Q: How does a binder hold a surface that mixes acidic side chains, arginines and exposed hydrophobic patches? That is the problem posed by this site on the cyclic-phosphate processing Receiver domain-containing protein from Methylococcaceae.

The target sequence is: MAKTNSGKTGQALPFLRLLLIEDNPERIRLIESWLPSDVRLVVASSAGRAIGLLKTIKRNDESPYAGLLLDHDLQDQIVTEAERFLSGTNVLQFIIRHLPSDVPVLVHSMNFRRADDLVQKLRGAKFDVTRIPFSVLHKENLTEWLNDVRDIWEDQ

The starting 88-residue minibinder is: DSERRERILREIRHSEQRIVRLFQAYQLMLRALRQPLDEFLNSSGGHSREELQQRKRAHRRFRRKLYQQMEQQIEEQEEKIEQLRAQL

Here is the predicted structure of the unmutated complex.
């Protein structure tokens, strides 16, 4: 039983929880490898999983997520006409509806047209959006985005 | 033909490389911008919570303006790549 000891476990570092909407396992592993130990990554590897997690967000003084990493192009979904219609575009509607707009968003999708549309819609909903296509995303620029995430989280 | 296709592909790669350089330049500017903020946040001066928050907000506003300037140049390169790919 991992219970807190009196006063001693109070030295545990605070952690940030990020939501990653990404279905490519290699990309997930790379992002995890770049994150510091005080960051917890919650992964939604399908549109249905992402929507399910977003719908559980309750209004309170703190968002459950300090930041969102988003790839609109979910490559390995089982595709029917209905599921194709429920693509990452539908996830976007749930992000705007359920996630507080003060949560910073990093868009790392490679598809330029979908990324541009996604970024414009999120900014129209007042999100702070940074786009770094995955091909140029690396530990250093992810860390710089995380600095802003920490600053915003600490101000709440 | 084959020569035309290879020329178009080379132009696409040049534009992709320009996008990489734009992100590298932006990263260097962000690093330079972050350093004075970190020095302020780590100073032993008795800064109020309000002063710390004001300095962080000013940093984020300036970072956003810098990113928006770079973003326009990125979008121009992405448009060029899209037009080139349509010719393949």
């Amino acid at each position: 039983m991992a219970k807190t000891n009196s006063g001693k476990t109070g030295q545990a570092l605070p952690f940030l929880r990020l939501l990653l909407i990404e279905d490519n396992p290699e990309r997930i592993r790379l992002i995890e490898s770049w994150l510091p130990s005080d960051v917890r990554l919650v992964v939604a590897s399908s549109a249905g999983r992402a929507i399910g997690l977003l719908k559980t967000i309750k209004r309170n003084d703190e968002s459950p997520y300090a930041g969102l990493l988003l790839d609109h192009d979910l490559q390995d979904q089982i595709v029917t006409e209905a599921e194709r219609f429920l693509s990452g575009t539908n996830v976007l509607q749930f992000i705007i509806r359920h996630l507080p707009s003060d949560v910073p968003v990093l868009v790392h999708s490679m598809n330029f047209r979908r990324a541009d549309d996604l970024v414009q819609k999120l900014r129209g909903a007042k999100f702070d959006v940074t786009r770094i296509p995955f091909s140029v995303l690396h530990k250093e620029n992810l860390t710089e985005w995380l600095n802003d995430v920490r600053d915003i989280w600490e101000d709440q | 033909d084959s020569e035309r296709r290879e020329r178009i592909l080379r132009e696409i790669r040049h534009s992709e490389q320009r996008i990489v350089r734009l992100f590298q330049a932006y990263q260097l500017m962000l690093r330079a911008l972050r350093q004075p903020l970190d020095e302020f946040l780590n100073s032993s001066g008795g800064h109020s919570r309000e002063e710390l928050q004001q300095r962080k907000r000013a940093h984020r506003r300036f970072r956003r303006k810098l990113y928006q300037q770079m973003e326009q140049q990125i979008e121009e390169q992405e448009e060029k790549i899209e037009q080139l790919r349509a010719q393949l």

A: It meets the site with two helices. All structures and outcomes here are computed predictions, so real binding may differ. Residues numbered above 100 are the target's, and the rest are the binder's. Each round starts from the best design so far, and only improvements carry forward.

Q: Binder F23, in helix 1, rests against target R131, I132, P133 and V136. R31 pairs with E140 and E144, and helix 2's E71 with R123. Does F23Q+R31V+E71S enhance affinity?

A: No, predicted affinity is greatly diminished. No reliable pose emerges, and the blame cannot be assigned to one swap.

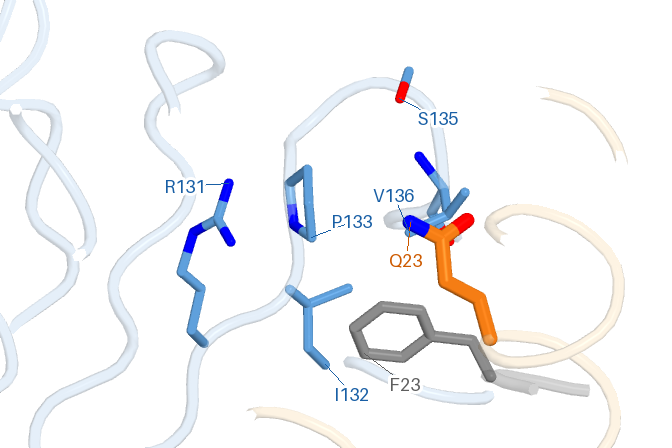
F23Q is overlaid on the earlier pose near R131, I132, P133 and V136, with the old side chain gray, the new orange and target residues blue. The close-ups each come from a single predicted structure, whose polar contacts are dashed; the text goes by what most predictions agree on, which may be fewer bonds.

Q: R18, in helix 1, has no lasting target contact. Is binding diminished by R18E?

A: No, predicted binding is undiminished. The glutamate also finds no steady partner, which probably explains the tolerance.

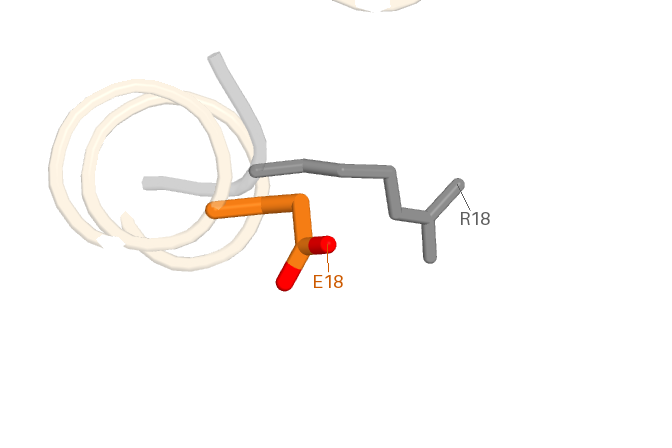
R18E is shown with no target residue close enough to draw.

Q: E71 forms a salt bridge with target R123. What does E71K alone do to complex formation?

A: It is predicted to be strongly disfavoured, with no dependable pose. Lysine probably turns attraction to R123 into repulsion.

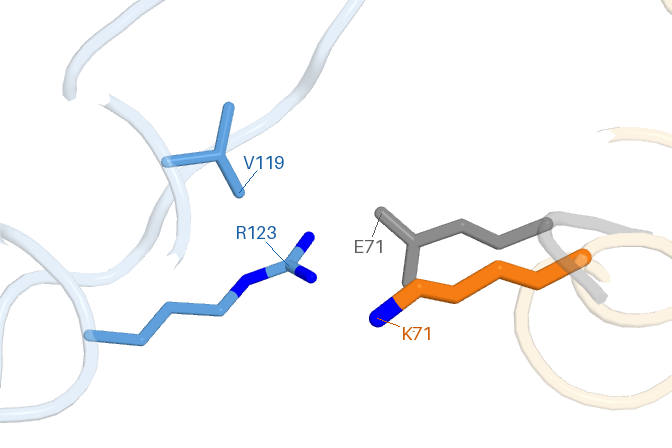
E71K is shown beside target V119 and R123.

Q: E75, in helix 2, lies near target D116, another acid. Would binding suffer with E75L?

A: No, predicted binding improves, and the swap is kept. Leucine settles against F112 and D116, probably relieving repulsion while adding hydrophobic contact.

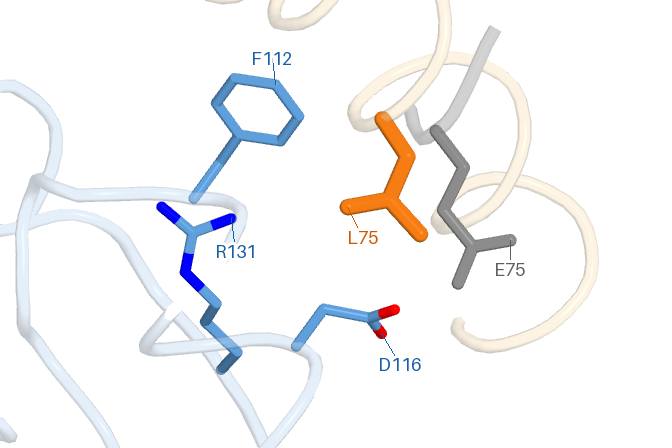
E75L is shown with target F112, D116 and R131.

Q: In helix 2, R57 pairs with target D155, R60 touches I152, and Y67 lies on T130 and R131, hydrogen bonding to the latter's backbone. Does R57Q+R60H+Y67K enhance affinity?

A: No, modelled affinity is diminished. H60 hydrogen bonds to D148 and D151, and K67 engages D128 and T130, but Q57 has no steady partner. Losing the aromatic ring or the bridge may matter, though neither is isolated.

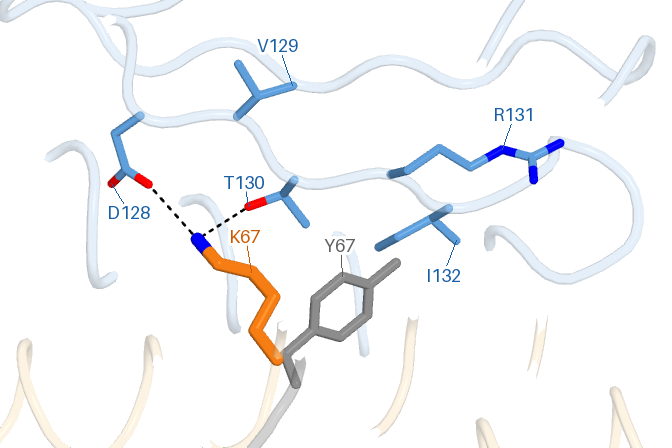
Y67K is shown near target D128, T130 and R131.

Q: R57 meets target D155, R60 meets I152, and L75 touches F112 and D116. Is binding diminished by R57Y+R60V+L75W?

A: No, it is predicted to stay about the same. Y57 disengages, V60 grazes D128 and I152, and W75 retains F112. New contacts elsewhere, including an R34 bridge to D148, may compensate.

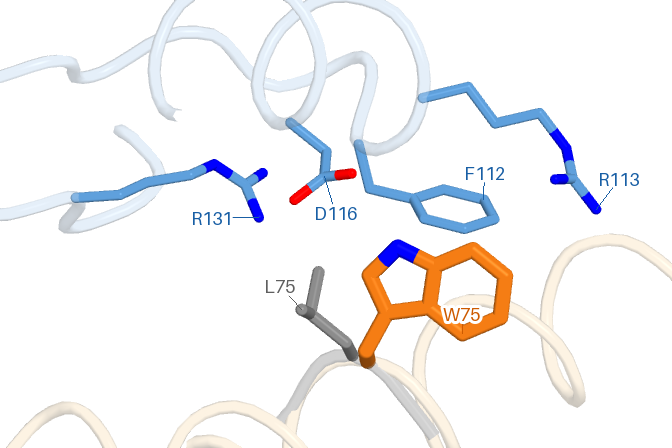
L75W is shown with target F112, R113 and D116.

Q: E82, in helix 2, touches target F112 and pairs with R113. What is the outlook for E82D?

A: Complex formation is predicted to be unaffected. Aspartate keeps both contacts, so the shorter acid apparently reaches far enough.

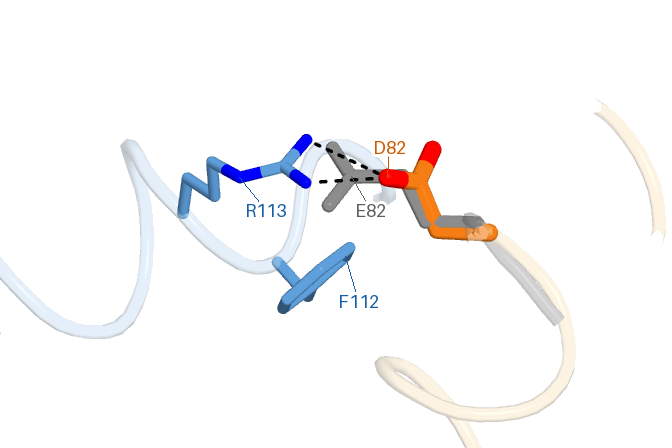
E82D is shown beside target F112 and R113.

Q: F23 covers target I132, P133 and V136, helix 2's R63 bridges to D148, and E82 to R113. Would binding suffer with F23D+R63N+E82K?

A: Yes, predicted binding suffers badly, and the pose becomes uncertain. An acid on a hydrophobic patch, a lost bridge and a lysine facing arginine could each contribute.

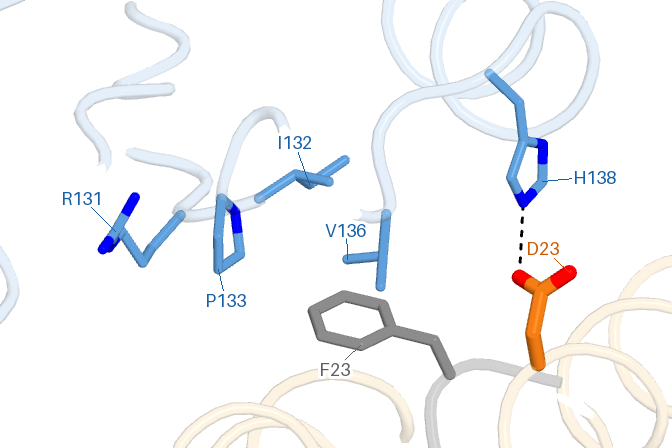
F23D is shown near target I132, P133 and V136.

Q: Q27, in helix 1, touches target N141. In helix 2, Y67 contacts T130 and R131, while E78 touches F112 and pairs with R131. Does Q27Y+Y67W+E78K enhance affinity?

A: No, computed affinity falls sharply, with no trustworthy pose. Larger rings may crowd the interface, or K78 may repel R131, but these effects cannot be separated.

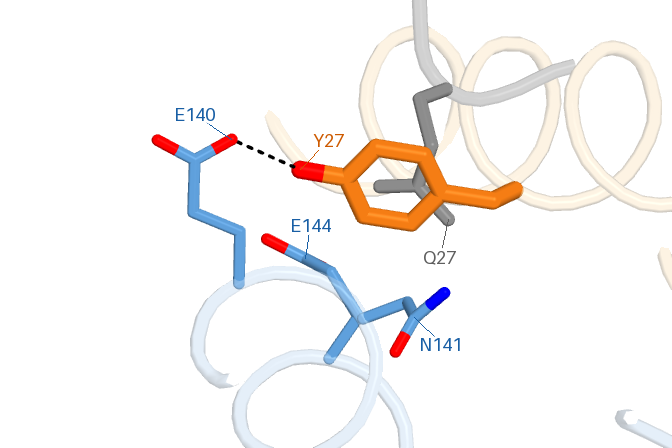
Q27Y is shown with target E140, N141 and E144.

Q: F23 sits against target I132, P133 and V136. Is binding diminished by F23V?

A: No, predicted binding is enhanced, and F23V joins E75L. Valine retains only V136, but I19 now reaches V136 too, I74 meets P133, and E71 leans on R131. The smaller hydrophobic side chain may let its neighbours settle closer.

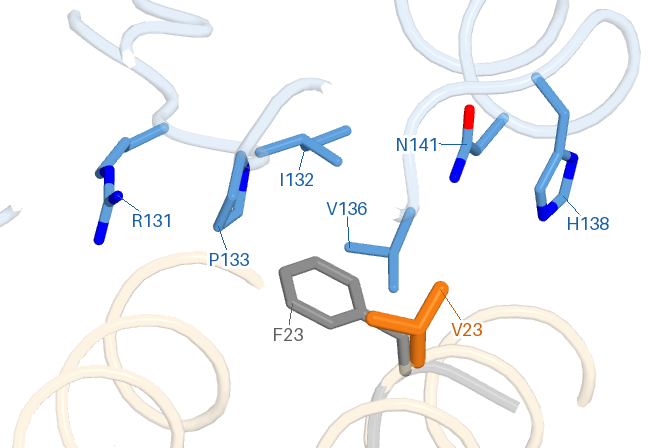
F23V is shown near target I132, P133 and V136.

Q: Y67 now rests on target T130. How should Y67M affect complex formation?

A: The prediction is little change. Methionine contacts I132 instead, perhaps trading one packing contact for a comparable one.

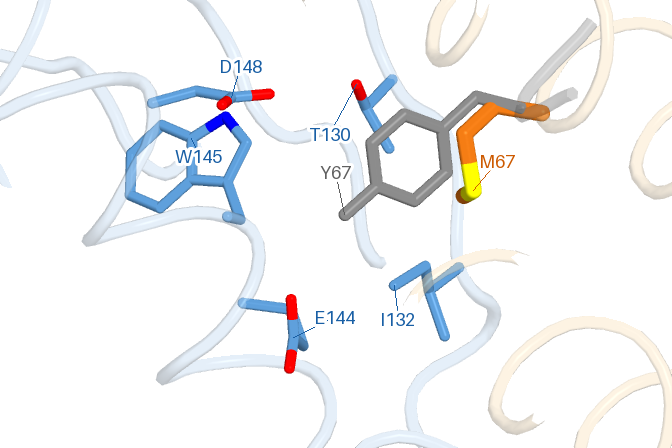
Y67M is shown with target T130, I132 and W145.

Q: E78 touches target F112 and bridges to R131. Would binding suffer with E78N?

A: Yes, it is expected to suffer. Asparagine keeps F112 but loses the bridge, and L75 and E79 slip off F112. The charge pair probably anchors this stretch of helix.

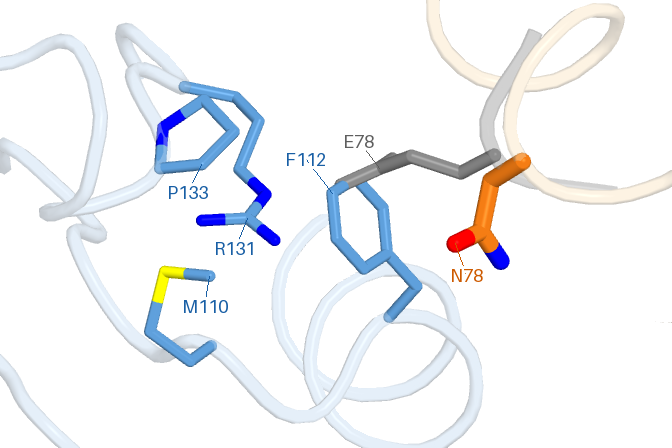
E78N is shown beside target F112 and R131.

Q: E71 pairs with target R123, touches R131 and hydrogen bonds to its backbone. Does E71R enhance affinity over the best design so far?

A: No, predicted affinity is greatly diminished, leaving no reliable pose. As with lysine, positive charge among the target's arginines is the likely cause.

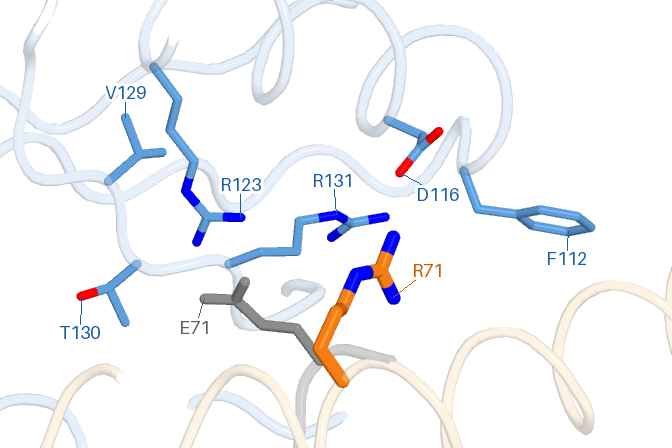
E71R is shown near target D116, R123 and R131.

Q: L30, in helix 1, only brushes target E144. Is binding diminished by L30H?

A: No, modelled binding is about the same. Histidine hydrogen bonds to E144, but R60 loses its bridge to D155, so gains and losses may cancel.

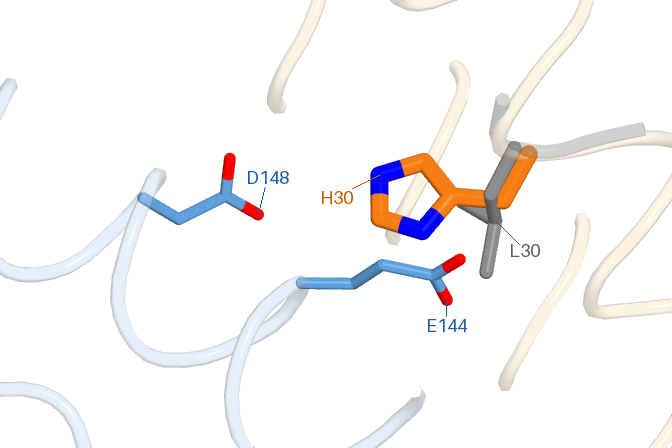
L30H is shown with target E144 and D148.

Q: In helix 2, R60 touches target I152 and pairs with D155, M70 grazes R131 and I132, and E71 engages R123 and R131. What is predicted for R60H+M70Q+E71H?

A: Complex formation is predicted to be favoured, and all three are kept. H60 lies against D148 and I152, while Q70 stays marginal. H71 hydrogen bonds to D116 and nestles against V119 and R131. Mostly neutral histidine may fit where lysine and arginine are repelled, though no single swap can take the credit.

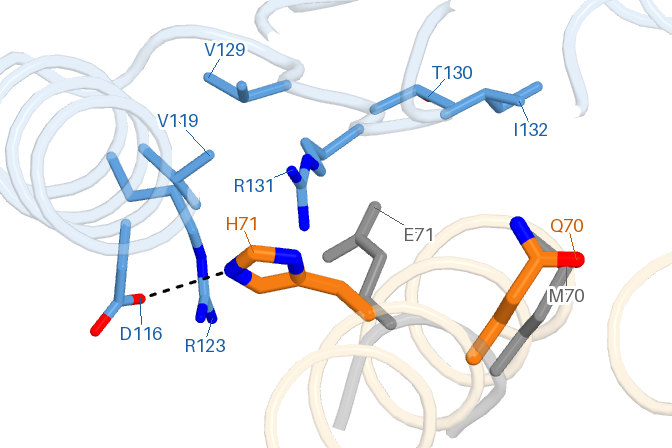
M70Q+E71H is shown with target D116, V119, R123 and R131.

Q: E82 still touches target F112 and pairs with R113. Would binding suffer with E82V?

A: No, it is predicted to hold steady. Valine keeps F112 without the bridge, suggesting that this charge pair is dispensable.

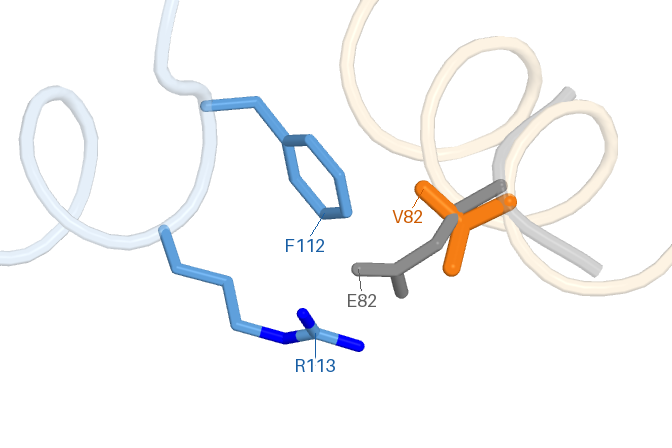
E82V is shown beside target F112 and R113.

Q: Y67 touches target T130, L75 meets F112 and D116, and E78 engages F112 and R131. Does Y67F+L75I+E78I enhance affinity?

A: No, computed affinity drops steeply, and no dependable pose remains. Losing the E78 bridge plausibly contributes, but the other swaps may too.

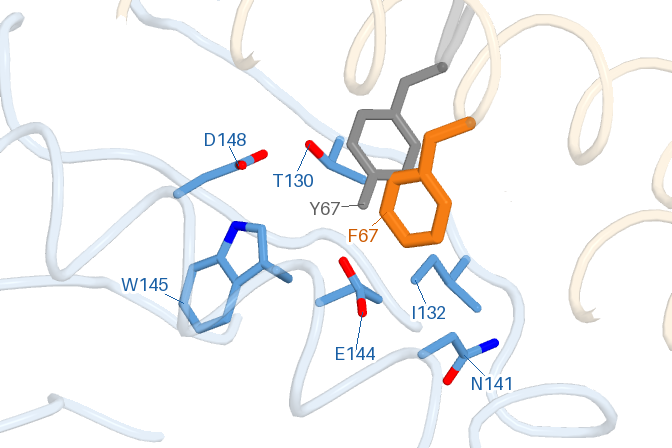
Y67F is shown near target T130, I132 and W145.

Q: E78 rests on target F112 and pairs with R131. Is binding diminished by E78D?

A: Yes, predicted binding is diminished. Aspartate keeps F112 but loses the bridge despite carrying the same charge, probably because it is one carbon too short.

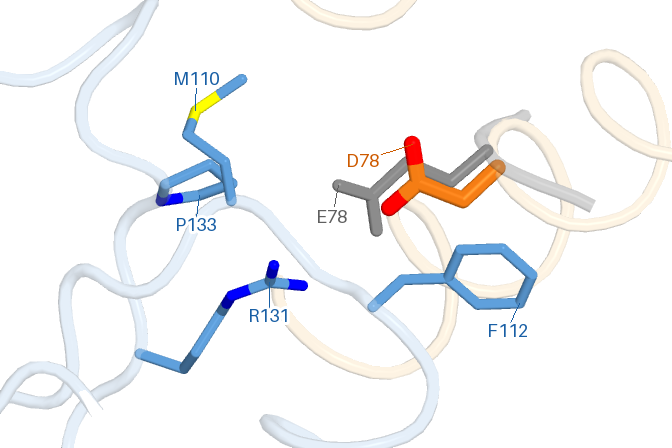
E78D is shown with target M110, F112, R131 and P133.

Q: Which design is best overall?

A: The one carrying F23V+R60H+M70Q+E71H+E75L, which is predicted to bind far better than the start, with a confidently modelled interface.

Its sequence is: DSERRERILREIRHSEQRIVRLVQAYQLMLRALRQPLDEFLNSSGGHSREELQQRKRAHHRFRRKLYQQQHQQILEQEEKIEQLRAQL

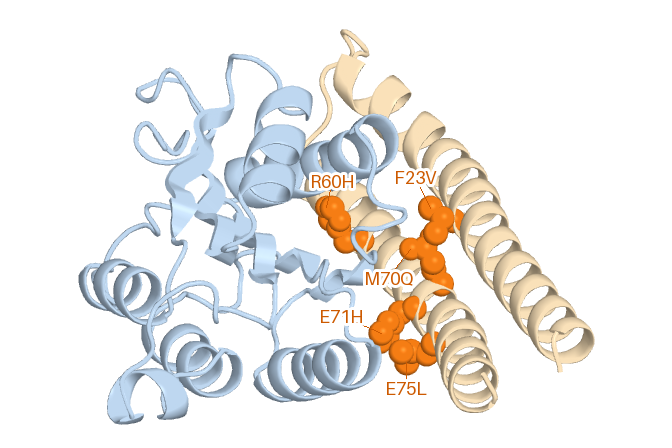
The final complex shows the target in pale blue and the binder in pale orange, with side chains changed from the start as orange spheres.

Q: What does this target want from a binder?

A: Along helix 2, the predictions favour glutamate at 78, with both the charge and the length to reach target R131, and leucine at 75 against F112 and D116. Histidines at 60 and 71 fit well, though their support comes from a combined swap. On helix 1, they favour a small hydrophobic residue at 23 beside V136.

Binder R31, R34, K56, R63 and R64 pair with the target's acids in the model, although none is changed alone. Positions 18, 30 and 82 tolerate the single swaps tried, and 67 accepts methionine as well as tyrosine.

The predictions disfavour lysine or arginine at 71, glutamate at 75, and shortening or neutralising the acid at 78. Polar residues at 23 also look risky, but they appear only alongside other swaps.